Scientist: The target is ribonuclease H from the Microgenomates group, with this sequence: MPNYWIYTDGGSRGNPGNAGIGVIVFRDPHKKEVVFEQSSYIGVETNNTAEYRAVLAGMEWVEQLPHSPEKQGVYFYEDSQLVVEQLNKRYKINQPHLLSFAQRVWEMCQRLIEKNITISFQYVPREMNKEADRLVNQSLDAHRE

The starting minibinder is: MTYFVLSLRDPEDPSNEPIQGLKVSDSPEPDFDPADFAGYYDVSLREVSEEEAEAVRREIESQ

In silico complex, binder last:
């Protein structure tokens, strides 16, 4: 059963401002085979809201996966240290709106255990998240038109 | 194990309520770079006892 490597990014032009999300899914750790992309304008939002909504969009793709007969890993990568640490329950979430997003993510992680799928969240530097960043910018550039 | 409580304060947040985090290291020095938050937050890091770390952990995990 294949593992998946998922890079997400969310951002706004202004904080709050016009916001977009990018999600890209690879079936290999070296970014050679793309199996899913999403580039979506999400309205006027804060940077942190956009980051969380990008994670949720990636999680929605994962929930479409079939039950795996063997343990299957899905590895999420974000360039927001805050979001990664909050999703790993190492940093507190003060904003109730963001806590609601995190709780939705945690509930999805719990359901995925029943499909034999485990989720991890890891930080990557911004220069290692260029593909997801491009999808964010694509959504924002298309909206301006 | 060495335990640290991290506080991130957003100078633009009117509530000025710091975000608390827990950092655990298997060495006496934390594996933490405050530059990861530079430009966004005022960052402080404080070594704490295991008892205090557990209290912080319980608060975070109760969410």

All structures and binding effects discussed here are predicted by computer rather than measured in a laboratory.

The first step is the binder edit E17G. What does it do?

Colleague: It makes a poorer predicted binder, so the starting sequence remains the working design. The binder's Glu17 sits in a loop and grazes target Asn94. With glycine, no reliable bound pose emerges, perhaps because a more flexible loop is harder to hold in place.

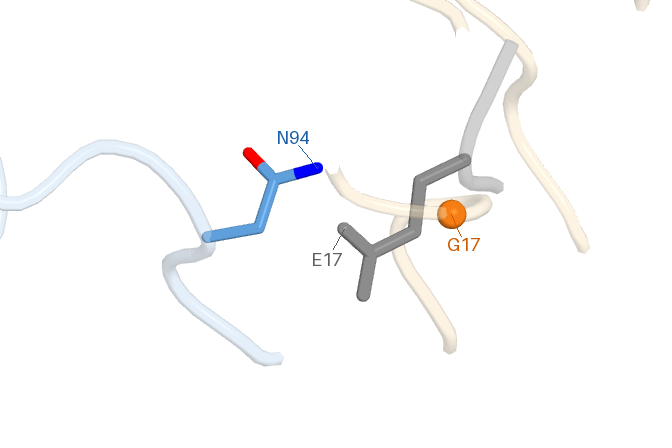
E17G near target Asn94, with the old side chain gray, the new one orange and target residues blue. Dashes in these pictures mark polar contacts in a single prediction; a bond that most other predictions lack is treated as absent in the text.

Scientist: What about I19S, K23G and I60F together?

Colleague: They are predicted to destabilize the complex and are dropped. The binder's Ile19, on its second strand, rests against target Leu82, and its helical Ile60 against target Lys89 through Lys92. Binder Lys23 has no lasting contact. The variant's placement is uncertain, but serine may remove useful hydrophobic surface, and glycine may loosen the strand.

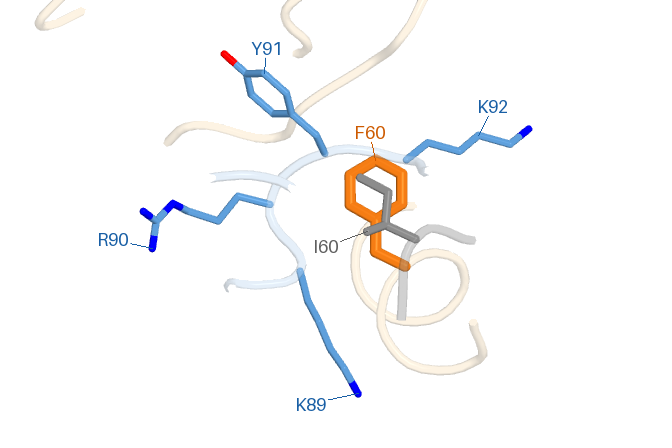
I60F beside target Lys89, Arg90, Tyr91 and Lys92.

Scientist: And Q63W, at the binder's C-terminus?

Colleague: That is a poorer predicted binder. Gln63 lies against target Lys92, Ile93 and Leu99, hydrogen bonds to the Ile93 backbone, and reaches target Gln103 through its own backbone. Tryptophan may be too bulky for that arrangement, though its contacts cannot be assigned.

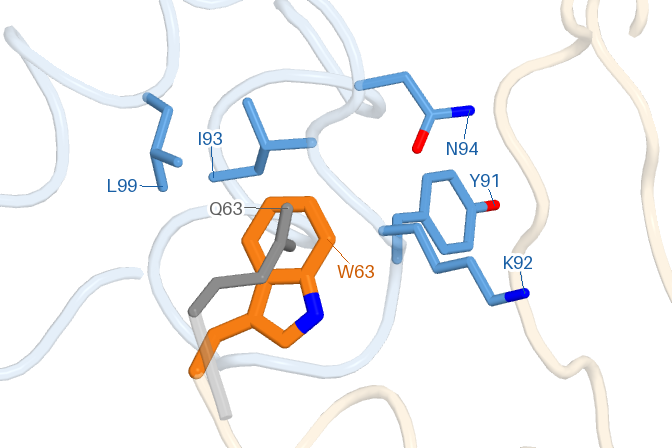
Q63W among target Lys92, Ile93 and Leu99.

Scientist: How does L22D fare?

Colleague: Predicted binding is about the same, and the working design stays. Binder Leu22, on the second strand, forms a backbone hydrogen bond with the backbone of target Arg90. Such a bond needs no particular side chain, which could explain the tolerance, but the aspartate variant's pose is too uncertain to confirm that it survives.

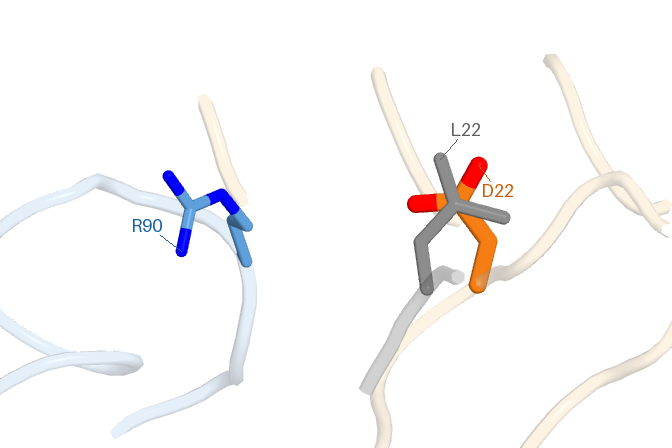
L22D next to target Arg90.

Scientist: Suppose E17G is combined with A35D and V56I.

Colleague: The combination is predicted to destabilize the complex. Neither Ala35 in a binder loop nor Val56 in its helix steadily touches the target, and the variant has no dependable pose. Since E17G is unfavorable alone, it could account for this result.

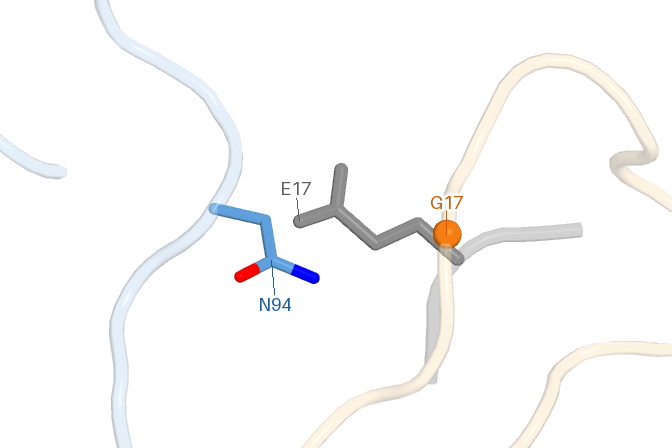
E17G near target Asn94, with the variant overlaid on the earlier design's pose.

Scientist: What comes of Q20I, L22A and E61Q?

Colleague: A poorer predicted binder. The binder's Gln20 and Leu22 pair backbone to backbone with target Lys92 and Arg90, while its helical Glu61 just brushes target Lys89. Editing both strand positions might disturb that pairing, but without a clear pose the cause stays open.

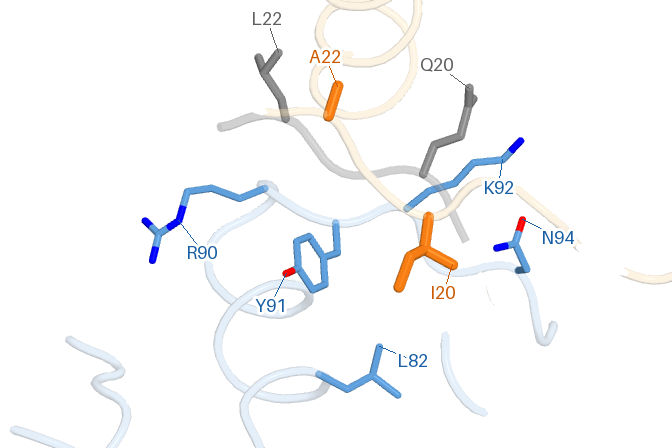
Q20I and L22A alongside target Arg90, Tyr91 and Lys92.

Scientist: The next step has L8K, E17F and Q63L.

Colleague: These are predicted to destabilize the complex, and the new contacts are unresolved. Leu8, on the binder's first strand, leans on target Tyr91, so lysine would bring a charge into a hydrophobic contact. Leucine at binder position 63 cannot form side-chain hydrogen bonds. Either could matter, as could the new ring in the loop.

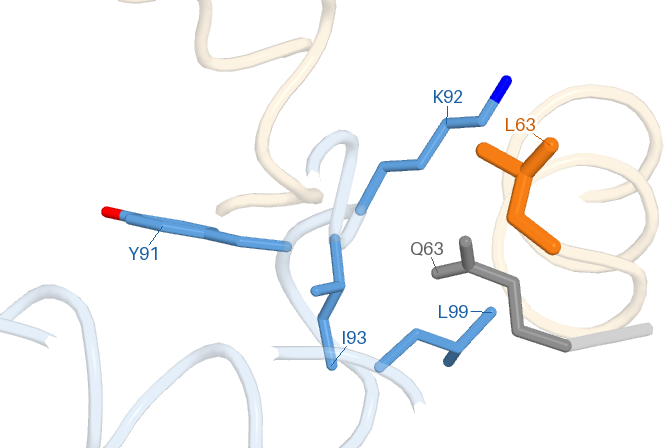
Q63L overlaid on the earlier design's pose, near target Lys92, Ile93 and Leu99.

Scientist: How about L6A, I19T and L22F?

Colleague: The result is a poorer predicted binder. The binder's strand residues Leu6 and Ile19 cover target Tyr91 and Leu82, respectively. Alanine is smaller and threonine more polar, so hydrophobic packing plausibly suffers, although there is no trustworthy pose to show it.

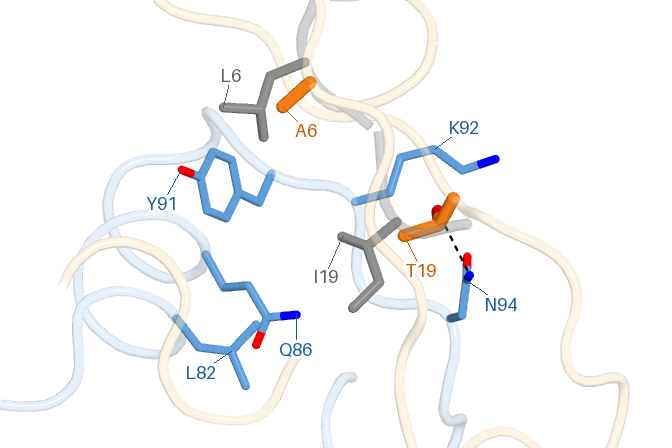
I19T and L6A with target Leu82 and Tyr91.

Scientist: And L8Y, P18E and I60F?

Colleague: Together they are predicted to destabilize the complex. The backbone of binder Pro18 hydrogen bonds to target Asn94, and losing proline's rigidity may unsettle that loop. The two new rings might also crowd target Tyr91. The variant cannot be placed firmly enough to tell.

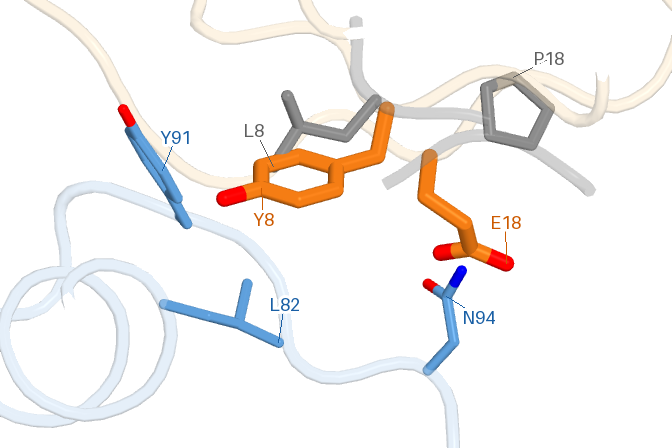
L8Y and P18E overlaid on the earlier design's pose, with target Leu82, Tyr91 and Asn94.

Scientist: What does L6Y do alone?

Colleague: It gives a poorer predicted binder, with no settled pose. The space where binder Leu6 meets target Tyr91 may suit a medium-sized aliphatic side chain better than a rigid ring with a polar tip.

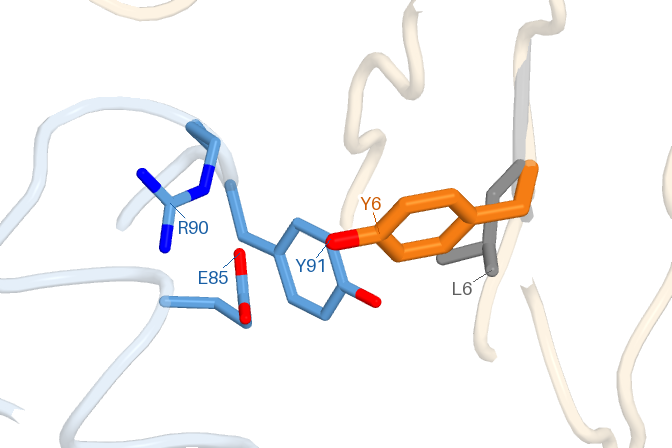
L6Y overlaid on the earlier design's pose, near target Glu85, Arg90 and Tyr91.

Scientist: Then consider L22M, D36Y and E61M.

Colleague: Predicted stability hardly changes, so the starting sequence is still the working design. Binder Met22 keeps the backbone bond to target Arg90, while the new Tyr36 and Met61 turn glancing contacts into packing against target Gln81 and Lys89. Binder Gln63 loses its bond to target Gln103, which may offset those gains.

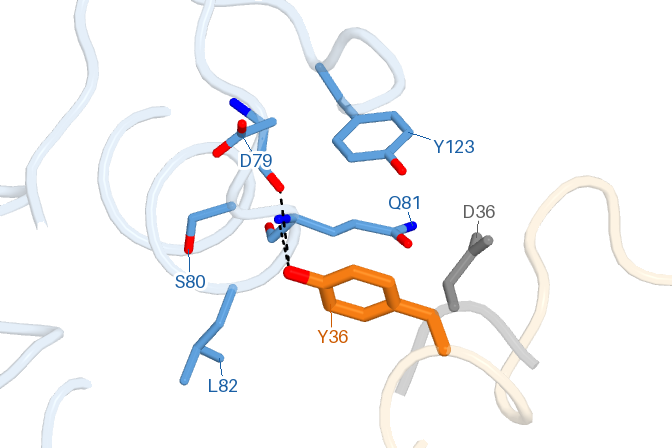
D36Y beside target Gln81 and Leu82.

Scientist: What happens with I60L?

Colleague: It is predicted to stabilize the complex and becomes the working design. From the binder's helix, Leu60 still meets target Arg90, Tyr91 and Lys92, while binder Glu61 takes over the packing against target Lys89. Binder Gln63 gains target Trp106 but loses Leu99 and Gln103. Leucine branches farther from the backbone than isoleucine and generally favors helices, which may improve the fit.

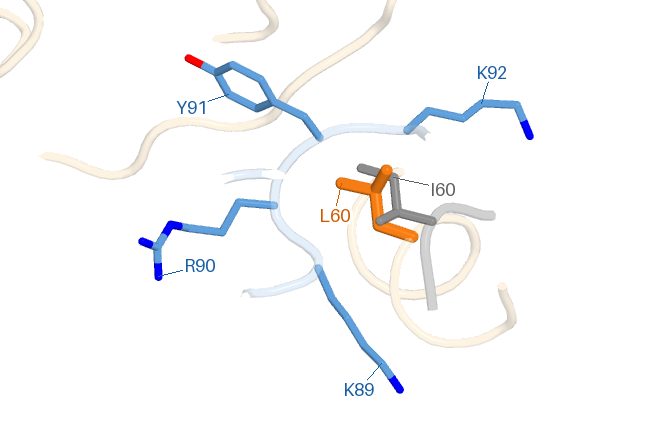
I60L with target Lys89, Arg90, Tyr91 and Lys92.

Scientist: On that background, what about L8P?

Colleague: It is a far poorer predicted binder and is discarded. Binder Leu8 contacts target Tyr91, whereas the proline variant has no reliable placement. Proline lacks a backbone amide hydrogen and fits poorly within strands, so it probably distorts the binder's sheet.

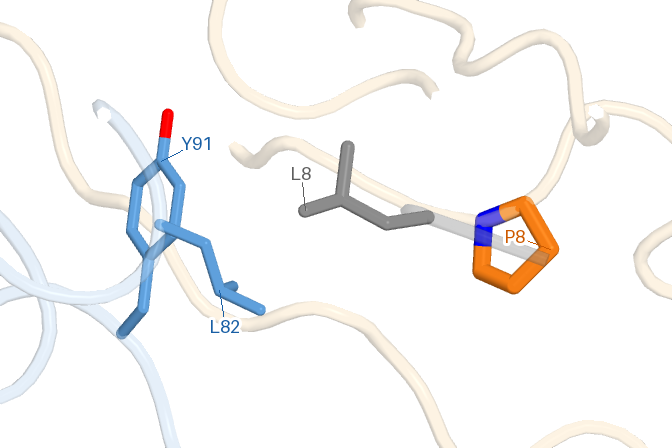
L8P overlaid on the earlier design's pose, near target Leu82 and Tyr91.

Scientist: And L8F, K23F and Y41E?

Colleague: That is a far better predicted binder, and all three edits join the working design. Binder Phe8 spans target Tyr91 and Leu82, where leucine reaches only Tyr91. Position 41, in a binder loop, gives up Leu82, and neither Glu41 nor Phe23 has a steady target partner. The binder's Ile19 and Phe37 also leave Leu82, and Phe37 leaves target Gln81.

Meanwhile, binder Asp10 and Glu12 gain hydrogen bonds to target Asn48 and Thr46, respectively. A nonpolar ring covering the hydrophobic patch, plus a newly anchored loop, is a plausible explanation, but no single edit can take the credit.

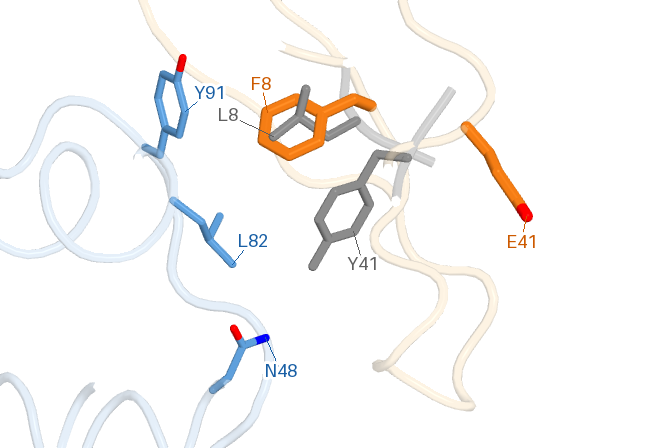
L8F and Y41E with target Asn48, Leu82 and Tyr91.

Scientist: What follows from L6M, F8M and Q20E?

Colleague: They are predicted to destabilize the complex greatly. Both methionines touch target Tyr91, and binder Glu20 keeps the backbone bond to target Lys92. However, Met8 misses target Leu82, and binder Glu59 loses its salt bridge to Lys92. New packing of binder Glu12 on target Asn15 and binder Tyr40 on Leu82 apparently cannot compensate.

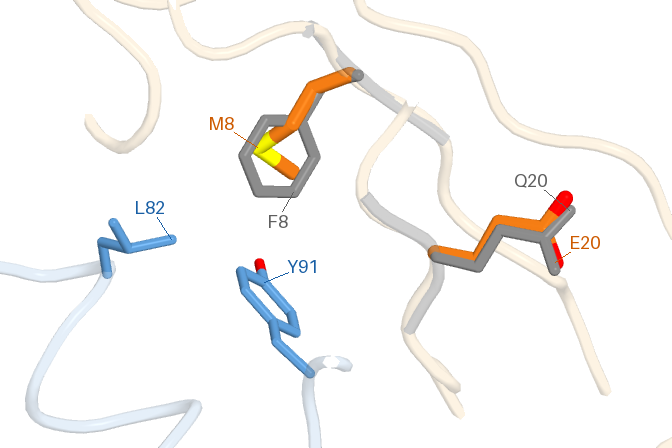
Q20E and F8M with target Leu82 and Tyr91.

Scientist: How do E12T, P14G and G21W compare with the working design?

Colleague: They make a much poorer predicted binder whose pose is unclear. Binder Glu12 hydrogen bonds to target Thr46 and Asn48, and threonine may be too short to do so. Binder Pro14 only skims target Gln95, as binder Gly21 does target Arg90 and Tyr91, but their replacements could slacken the loop and crowd the strand pairing.

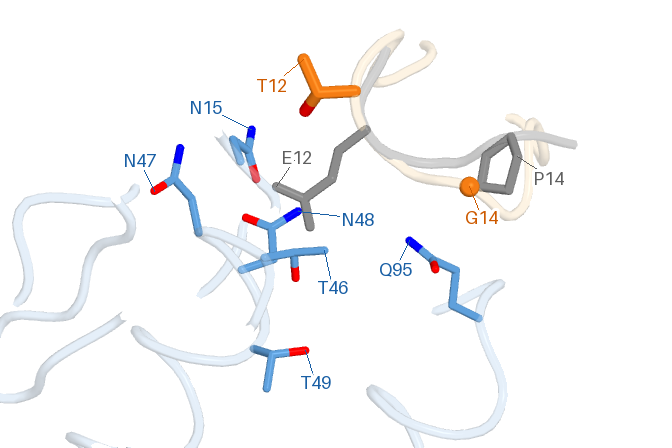
E12T and P14G overlaid on the earlier design's pose, near target Thr46, Asn48 and Gln95.

Scientist: What does D36S change?

Colleague: Predicted binding is essentially level, and the edit is not kept. The binder's loop residue Asp36 scarcely reaches target Gln81, and serine has no lasting contact, so there seems little to lose.

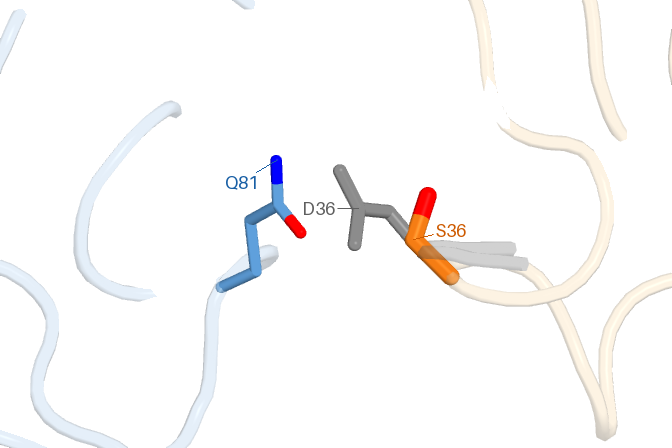
D36S near target Gln81.

Scientist: And its neighbor, with F37V?

Colleague: That edit is predicted to destabilize the complex severely. Binder Phe37 presses against target Tyr91, which valine can hardly reach. Although binder Asp36 gains packing against target Gln81, the large ring appears important for covering the tyrosine.

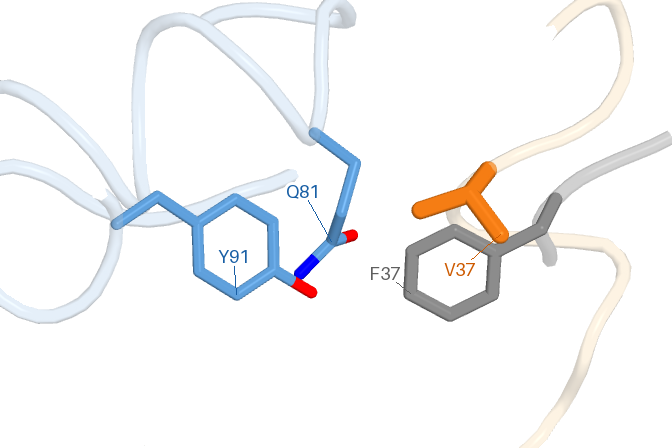
F37V with target Gln81 and Tyr91.

Scientist: What about the reversal, L60I?

Colleague: It is about an equal predicted binder, so Leu60 stays. Isoleucine keeps the contacts with target Arg90 through Lys92 and adds Lys89, while binder Gln63 gains packing on target Ile93 and Leu99. Leucine's earlier advantage does not show in this background, and the contacts do not explain why.

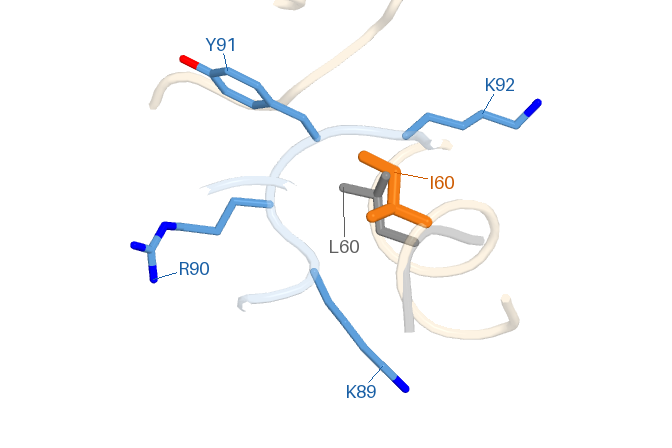
L60I beside target Lys89, Arg90, Tyr91 and Lys92.

Scientist: Which design is best overall?

Colleague: The one carrying L8F, K23F, Y41E and I60L. It is a far better predicted binder than the start, with a confidently modelled interface. Its sequence is: MTYFVLSFRDPEDPSNEPIQGLFVSDSPEPDFDPADFAGYEDVSLREVSEEEAEAVRRELESQ

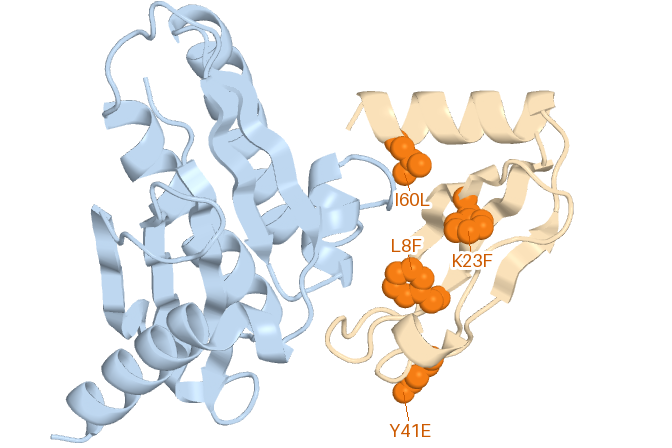
The whole final complex, with the target pale blue, the binder pale orange and side chains that differ from the start as orange spheres.

Scientist: So what does this target want from a binder?

Colleague: The predictions favor hydrophobic side chains around target Tyr91. On the binder, that means leucine at 6, phenylalanine at 37, leucine or isoleucine at 60, and phenylalanine at 8, which also reaches target Leu82. Alongside them, binder positions 20 and 22 pair with the backbone of target Lys92 and Arg90, and 22 tolerates some side-chain variety.

Polar contacts surround this center in the favored model. Binder Asp10 and Glu12 engage the target's Thr46 and Asn48 patch, the binder backbone at 17 and 18 bonds to target Asn94, binder Glu59 forms a salt bridge with target Lys92, and binder Gln63 bonds to the backbone of target Ile93.

Single edits argue against proline at binder position 8, valine at 37, tyrosine at 6, glycine at 17 and tryptophan at 63. Less directly, combined edits caution against shortening Glu12 or giving up the Phe8 ring. Extra packing at the rim does not reliably improve predicted binding, so keeping target Tyr91 well covered comes first.